# Variants of a minibinder against a Deinococcus DUF4142 protein

The target was a DUF4142 domain-containing protein from Deinococcus.

Target sequence: MTAALLSLTLGAGSALAVASAPRTPLEPGLVTPGLPQAGPRTLPPTGGQMAAPSGLLADVTPTTKLLASVSGLRDLIRAGTLKPDAAARAALGALVLKLRAAQTLGPQVSAQAQSELLAALTPAQEQALRAYLRTREARVQALLARTRIATPDGPVSPARQTLNLLTPGGAAVVSALVREPGLNPYRADSVNQEVLRSLLALLER

Starting binder sequence: SRLLDDMIETLEELAEKYKDNKKYSNPINFIIGLINAKKRAGNYTEKDGENFYELIKDILGDYSEELKEEFIRMVKQR

Here is the predicted structure of the unmutated complex.
Amino acid sequence: MTAALLSLTLGAGSALAVASAPRTPLEPGLVTPGLPQAGPRTLPPTGGQMAAPSGLLADVTPTTKLLASVSGLRDLIRAGTLKPDAAARAALGALVLKLRAAQTLGPQVSAQAQSELLAALTPAQEQALRAYLRTREARVQALLARTRIATPDGPVSPARQTLNLLTPGGAAVVSALVREPGLNPYRADSVNQEVLRSLLALLER
Amino acid sequence: SRLLDDMIETLEELAEKYKDNKKYSNPINFIIGLINAKKRAGNYTEKDGENFYELIKDILGDYSEELKEEFIRMVKQR
Repeated sequence: MTAALLSLTLGAGSALAVASAPRTPLEPGLVTPGLPQAGPRTLPPTGGQMAAPSGLLADVTPTTKLLASVSGLRDLIRAGTLKPDAAARAALGALVLKLRAAQTLGPQVSAQAQSELLAALTPAQEQALRAYLRTREARVQALLARTRIATPDGPVSPARQTLNLLTPGGAAVVSALVREPGLNPYRADSVNQEVLRSLLALLER
Repeated sequence: SRLLDDMIETLEELAEKYKDNKKYSNPINFIIGLINAKKRAGNYTEKDGENFYELIKDILGDYSEELKEEFIRMVKQR
């Protein structure tokens, strides 16, 4: 019992102290498209991919999309806007149990789960879910318009900020997925665990 | 304006109430930061305030339905 645990802890001892972010000259607070340059500014929208390589973000998009879709489905069922029939509830329940049990949740598995989720819905229900998700994305884009959040590690791309706001569990989950694209948030993250638990309860009623 | 100020005051009260529960206080403080950044930019409309209200409800509801309901009630009481 004890010996195997000690060997695992040696790997964790290499945790990095974060003093590392290049300190760009930050002007706090000001996000302007041009003319008013007085005082603090947020980081420029250019510079691109310094916070995350674009390939790594693409690797996690299927998973973040799945997480948002499952949460949106739960919200619509809870509100009574979406009322799956008995067959759909059984299919969605089986999907929920599979997601909860999965050891890993890579982008290919996430895309398949997304497809299974949508396949369980009627066309009208699928459109309701897609409209809900598009509306939330539009609100995020409106909130972020000409406003950027600076971090000690430098600028966060607009795409990364958008994922952080759309993904249940937020920036912590997106960051964890970028580090480990096969991580299963339904096992590793309490917010997403609760999303699945509450969805399953709604489906079983 | 008034809805935006009501939301900030409400979120600040909730952040204090839940300061020892990082599950709630972390997203609340993140949202406060976003709203304050938007206020500094100065380029928002009444429609933007409504969008923020709906978005904040959705974000808080991801964490807890009770937290979402509490936010809604407190904003309406202002």

However plausible they seem, the structures and binding effects described here were computed, not measured.

## 1. Glu54Ala

In the starting design, which served as the first template, Glu54 on binder helix 3 lay against target Arg139. Mutating it to alanine left predicted affinity about the same. The binder shifted, but alanine still reached that arginine, suggesting that the carboxylate contributed little. The template kept its glutamate.

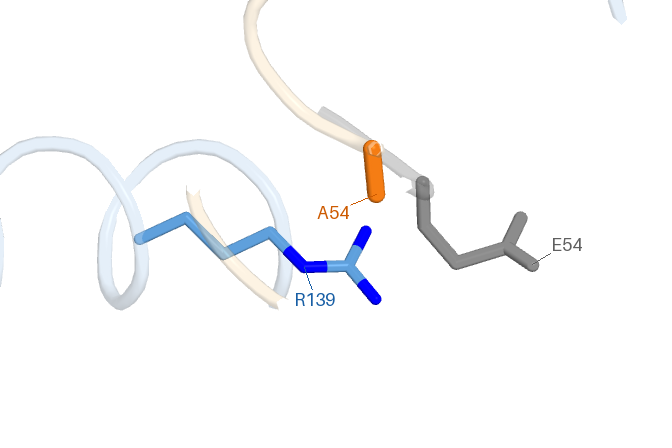
Glu54Ala beside target Arg139, with the old side chain in gray, the new one in orange and the target residue in blue. Throughout, dashed lines are the polar contacts of just the one model drawn; the description keeps to bonds found in a majority of the models.

## 2. Ile59Arg

Ile59, also on helix 3, only grazed target Arg136 and Leu165. Arginine was predicted to make little difference to binding and was not adopted. In a shifted pose it hydrogen-bonded to the Leu165 backbone but sat near the like-charged Arg136. Other contacts came and went, so gains and losses may have cancelled.

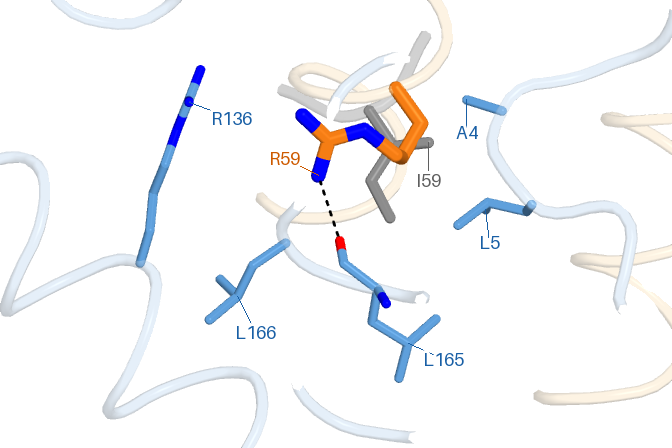
Ile59Arg with target Arg136, Leu165 and Leu166.

## 3. Arg40Leu

Arg40 on binder helix 2 had no consistent contact with the target. Its replacement by leucine was predicted to weaken binding, so arginine stayed. The pose moved, yet leucine found no steady partner either, and the contacts did not explain the loss.

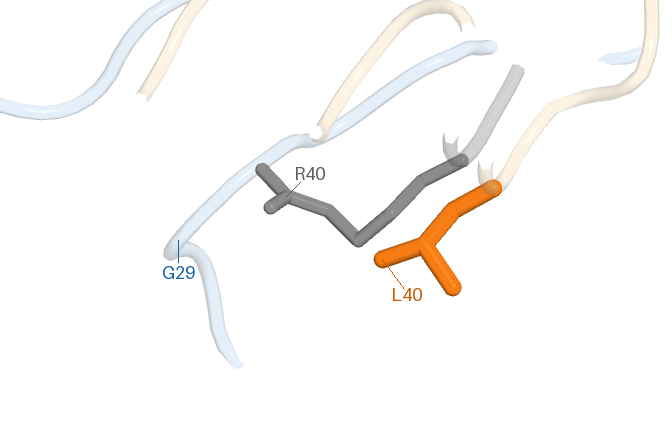
Arg40Leu shown with target Gly29.

## 4. Leu55Asn

Leu55 on helix 3 nestled against Arg139, Val140 and Leu143 of a target helix. With asparagine, predicted affinity was far lower, and the variant was dropped. The binder could no longer be placed reliably on the target. A polar amide was probably a poor substitute for leucine on this largely hydrophobic patch.

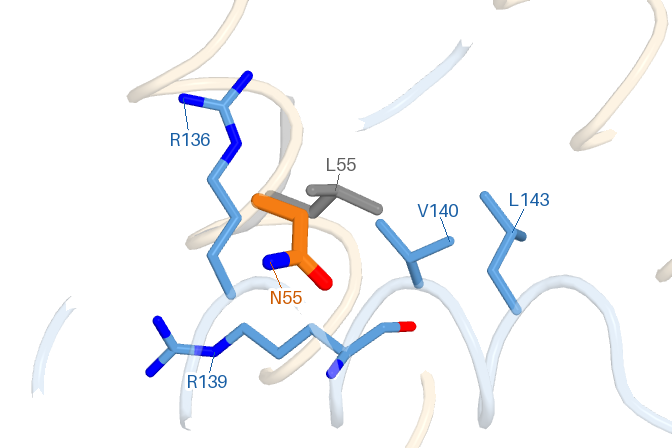
Leu55Asn laid onto the template's pose, with target Arg136, Arg139, Val140 and Leu143.

## 5. Phe52Asp

One helical turn earlier, binder Phe52 rested on target Leu143. Aspartate here was predicted to improve binding, and this variant became the template. Asp52 itself hardly reached Leu143, but the binder resettled: its Ala37 met target Thr147, while its Lys38 leaned on target Arg146 and its Asp48 formed a salt bridge with the same arginine. Removing the bulky ring may have allowed this better fit, at the cost of a hydrogen bond from Lys38 to the backbone of target Ala145.

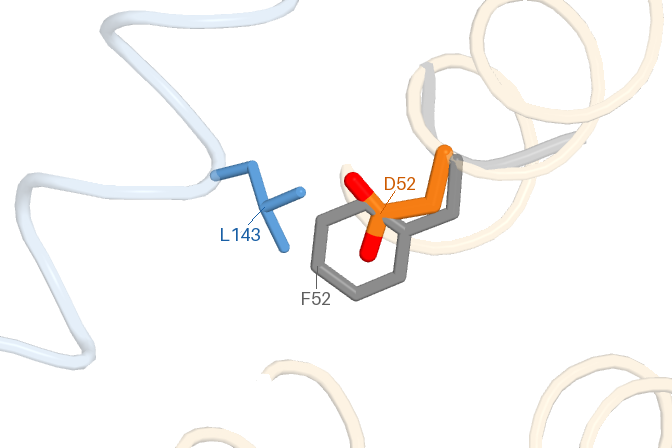
Phe52Asp next to target Leu143.

## 6. Lys38Val

Lys38 on helix 2 now lay along target Arg146 and Thr147. The mutation to valine was expected to enhance affinity and was carried forward. Valine only brushed those residues and target Leu143, but in the adjusted pose binder Asp48 packed against Arg146 and binder Asp52 formed a salt bridge with it. Taking away a long, positive side chain likely made that arginine more available to the two acids.

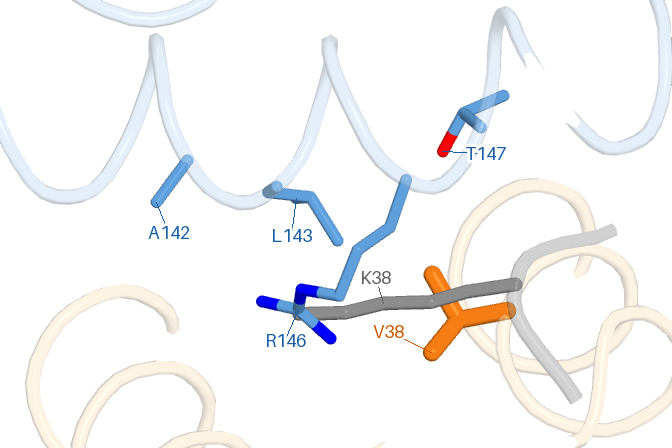
Lys38Val with target Leu143, Arg146 and Thr147.

## 7. Leu55Trp

In the updated template, Leu55 still contacted target Arg139, Val140 and Leu143. Tryptophan was predicted to impair binding severely and was rejected. Of those three partners it retained only Leu143, and the displaced binder lost contacts with target Leu165, Pro168 and Gly170. The indole seemed too large for the site, and new salt bridges from binder Glu54 and Asp58 did not compensate.

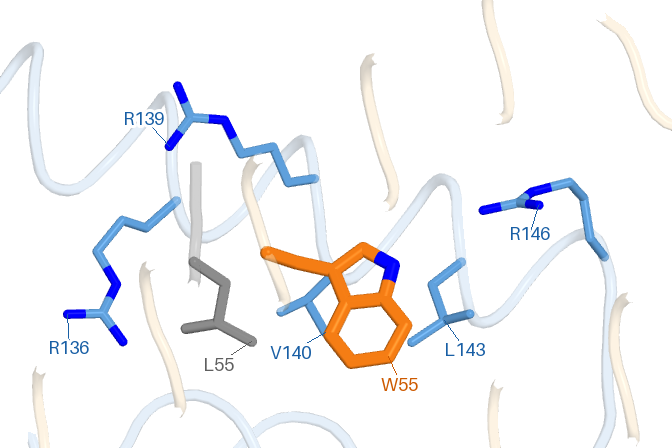
Leu55Trp among target Arg139, Val140, Leu143 and Arg146.

## 8. Leu55Asp

The same leucine, seated on the same three target residues, was next changed to aspartate. This was expected to reduce affinity sharply, and the template was unchanged. As with asparagine, no dependable bound arrangement emerged. Burying a charge is costly, and the three substitutions together suggested that the site needed both hydrophobicity and moderate size.

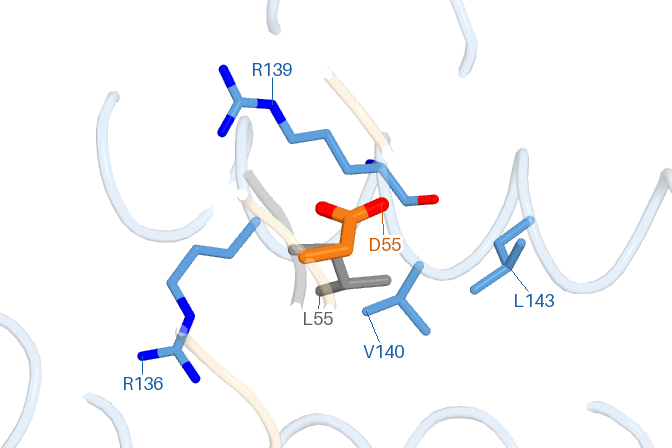
Leu55Asp superposed on the template's pose, with target Arg136, Arg139, Val140 and Leu143.

## 9. Glu65Thr

Glu65 on binder helix 4 packed against target Arg78 and made a salt bridge with it. Predicted binding was essentially unchanged with threonine, which was not retained. The pose shifted and Thr65 both touched and hydrogen-bonded to that arginine, so a neutral polar contact apparently could stand in for the ion pair.

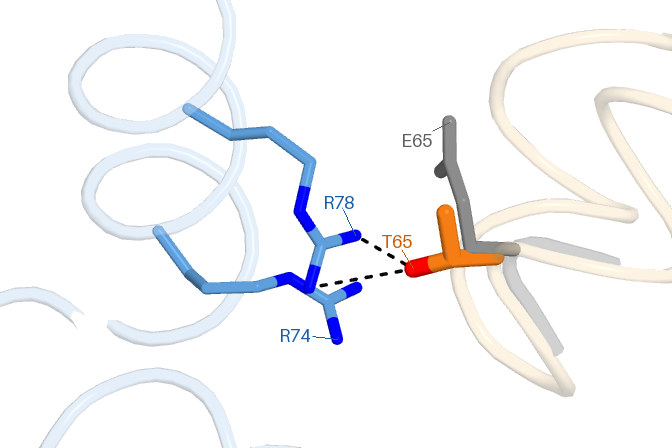
Glu65Thr with target Arg74 and Arg78.

## 10. Asp48Val

Asp48 on helix 3 sat against target Arg146. Predicted affinity was lower with valine, so aspartate remained. Valine preserved the packing in a shifted pose, which suggested that the negative charge beside the arginine mattered as well as the contact.

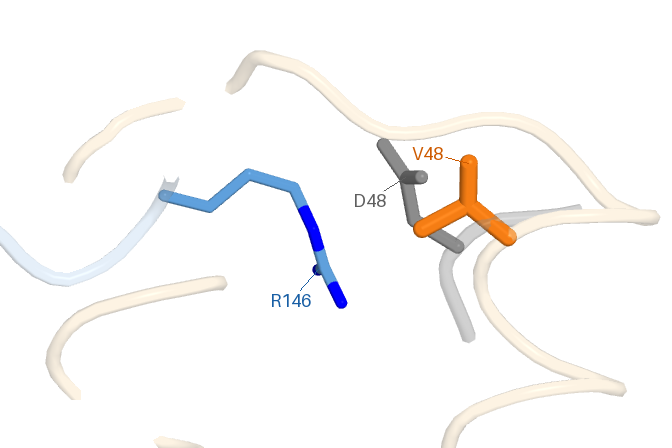
Asp48Val beside target Arg146.

## 11. Asp62His

Asp62 on helix 3 hydrogen-bonded to target Ser71, paired with Arg136 and touched Pro168, although it also lay near the target's like-charged Asp75. Histidine was predicted to weaken binding and was set aside. It kept only the Pro168 contact. Losing the hydrogen bond and salt bridge probably outweighed any relief from repulsion, even though binder Asp58 took up the pairing with Arg136.

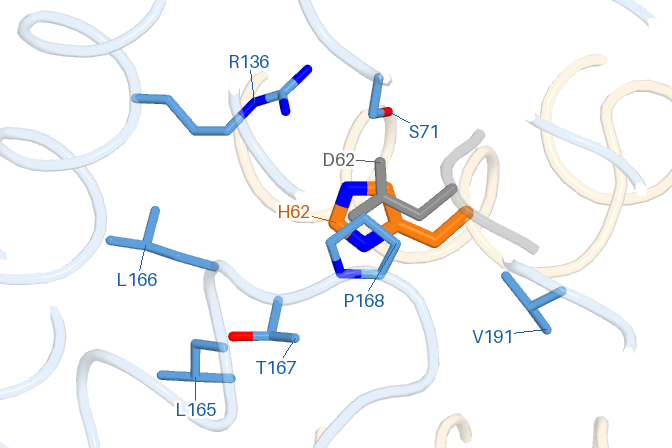
Asp62His with target residues including Ser71, Arg136 and Pro168.

## 12. Ile35Leu

Ile35 on helix 2 made only glancing contact with target Leu143. The switch to leucine was predicted to strengthen binding, and it joined the template. Leu35 was just as marginal a contact, and the gains appeared elsewhere: binder Lys23 formed a salt bridge with target Asp189, while binder Leu34 and Ala41 reached target Leu144 and Ile149, respectively. Leucine generally suits a helix better than the β-branched isoleucine and may have subtly improved the seating of helix 2.

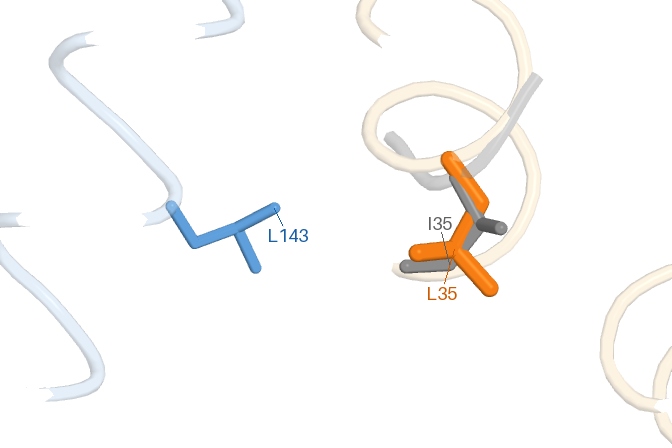
Ile35Leu near target Leu143.

## 13. Asp52Phe

Binder Asp52, by now paired with target Arg146, was returned to the original phenylalanine. The reversal was expected to reduce affinity, and aspartate was kept. The ring regained its contact with target Leu143, but the salt bridge disappeared, and as the binder moved its Val38 and Ala41 parted from target Thr147 and Ile149. Both directions of this swap suggested that aspartate permitted a better fit for helix 2.

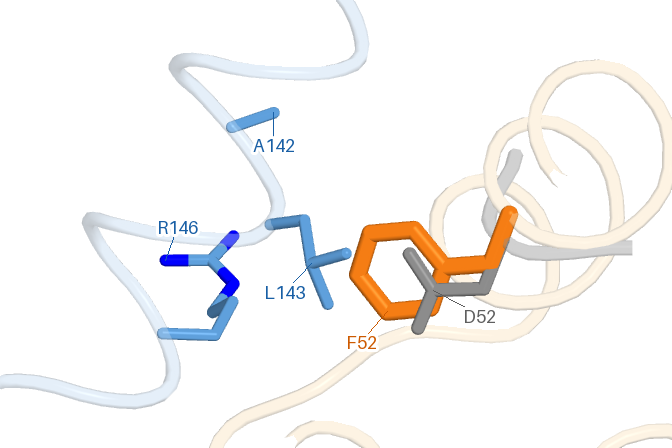
Asp52Phe with target Ala142, Leu143 and Arg146.

## 14. Asn51Asp

Asn51 on helix 3 lay against target Arg139 and hydrogen-bonded to it. Aspartate had no clear effect on predicted affinity, so the template stood. A salt bridge replaced the hydrogen bond, but binder Asp58 came close to target Asp75 and binder Ala41 lost touch with target Ile149. Those costs may have offset the new pairing.

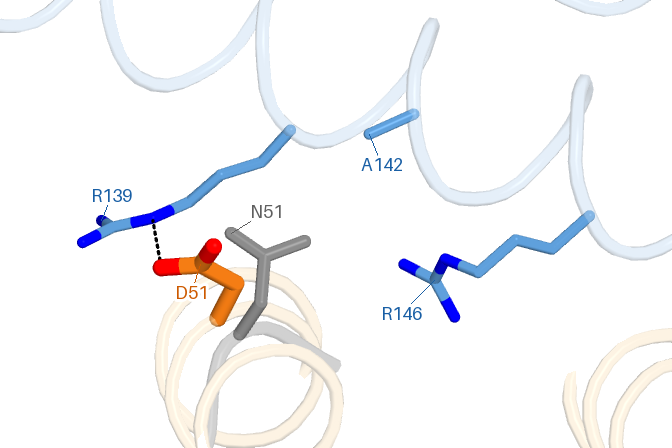
Asn51Asp with target Arg139, Ala142 and Arg146.

## 15. Tyr63Glu

Tyr63 on helix 3 packed against target Gly169 and Val191 and hydrogen-bonded to the backbone of Gly170 in a target loop. Glutamate was predicted to impair binding and was not taken up. It only skimmed Gly169 and Val191, and the shifted binder also lost the backbone hydrogen bond from its Gly61 to target Arg74. A flexible acid presumably could not replace the broad aromatic surface.

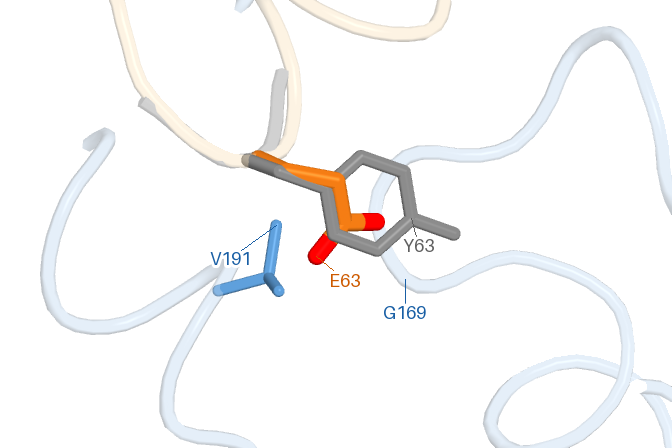
Tyr63Glu with target Gly169 and Val191, the template binder laid onto the variant's pose.

## The final design

The best design was Ile35Leu/Lys38Val/Phe52Asp. It was predicted to bind far better than the start, and its interface was modelled with confidence.

Final sequence: SRLLDDMIETLEELAEKYKDNKKYSNPINFIIGLLNAVKRAGNYTEKDGENDYELIKDILGDYSEELKEEFIRMVKQR

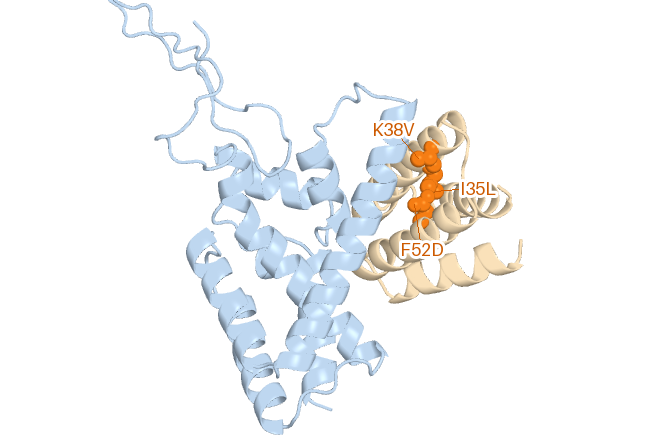
The whole final complex, with the target in pale blue, the binder in pale orange and side chains that differ from the start as orange spheres.

## What this target wants from a binder

The predictions favored a hydrophobic center of well-fitting side chains. Binder Leu55, against target Arg139, Val140 and Leu143, was the most sensitive position tested. Binder Leu34 extended the patch across target Leu143, Leu144 and Leu165, with binder Phe30 also on Leu165, though neither was mutated. Tyrosine was preferred to glutamate at binder position 63, against target Gly169 and Val191.

Around that center, the predictions favored acids facing particular target arginines: binder Asp48 and Asp52 at Arg146, and binder Asp62 at Arg136. Negative charge mattered less at binder positions 51, 54 and 65. On helix 2, leucine at 35 and a compact, uncharged valine at 38 were favored, apparently for the contacts they allowed other residues to make.

The changes to avoid, by these predictions, were a polar, charged or oversized residue at binder position 55, phenylalanine at 52, loss of the acids at 48 and 62, and, for reasons the contacts did not reveal, leucine in place of Arg40.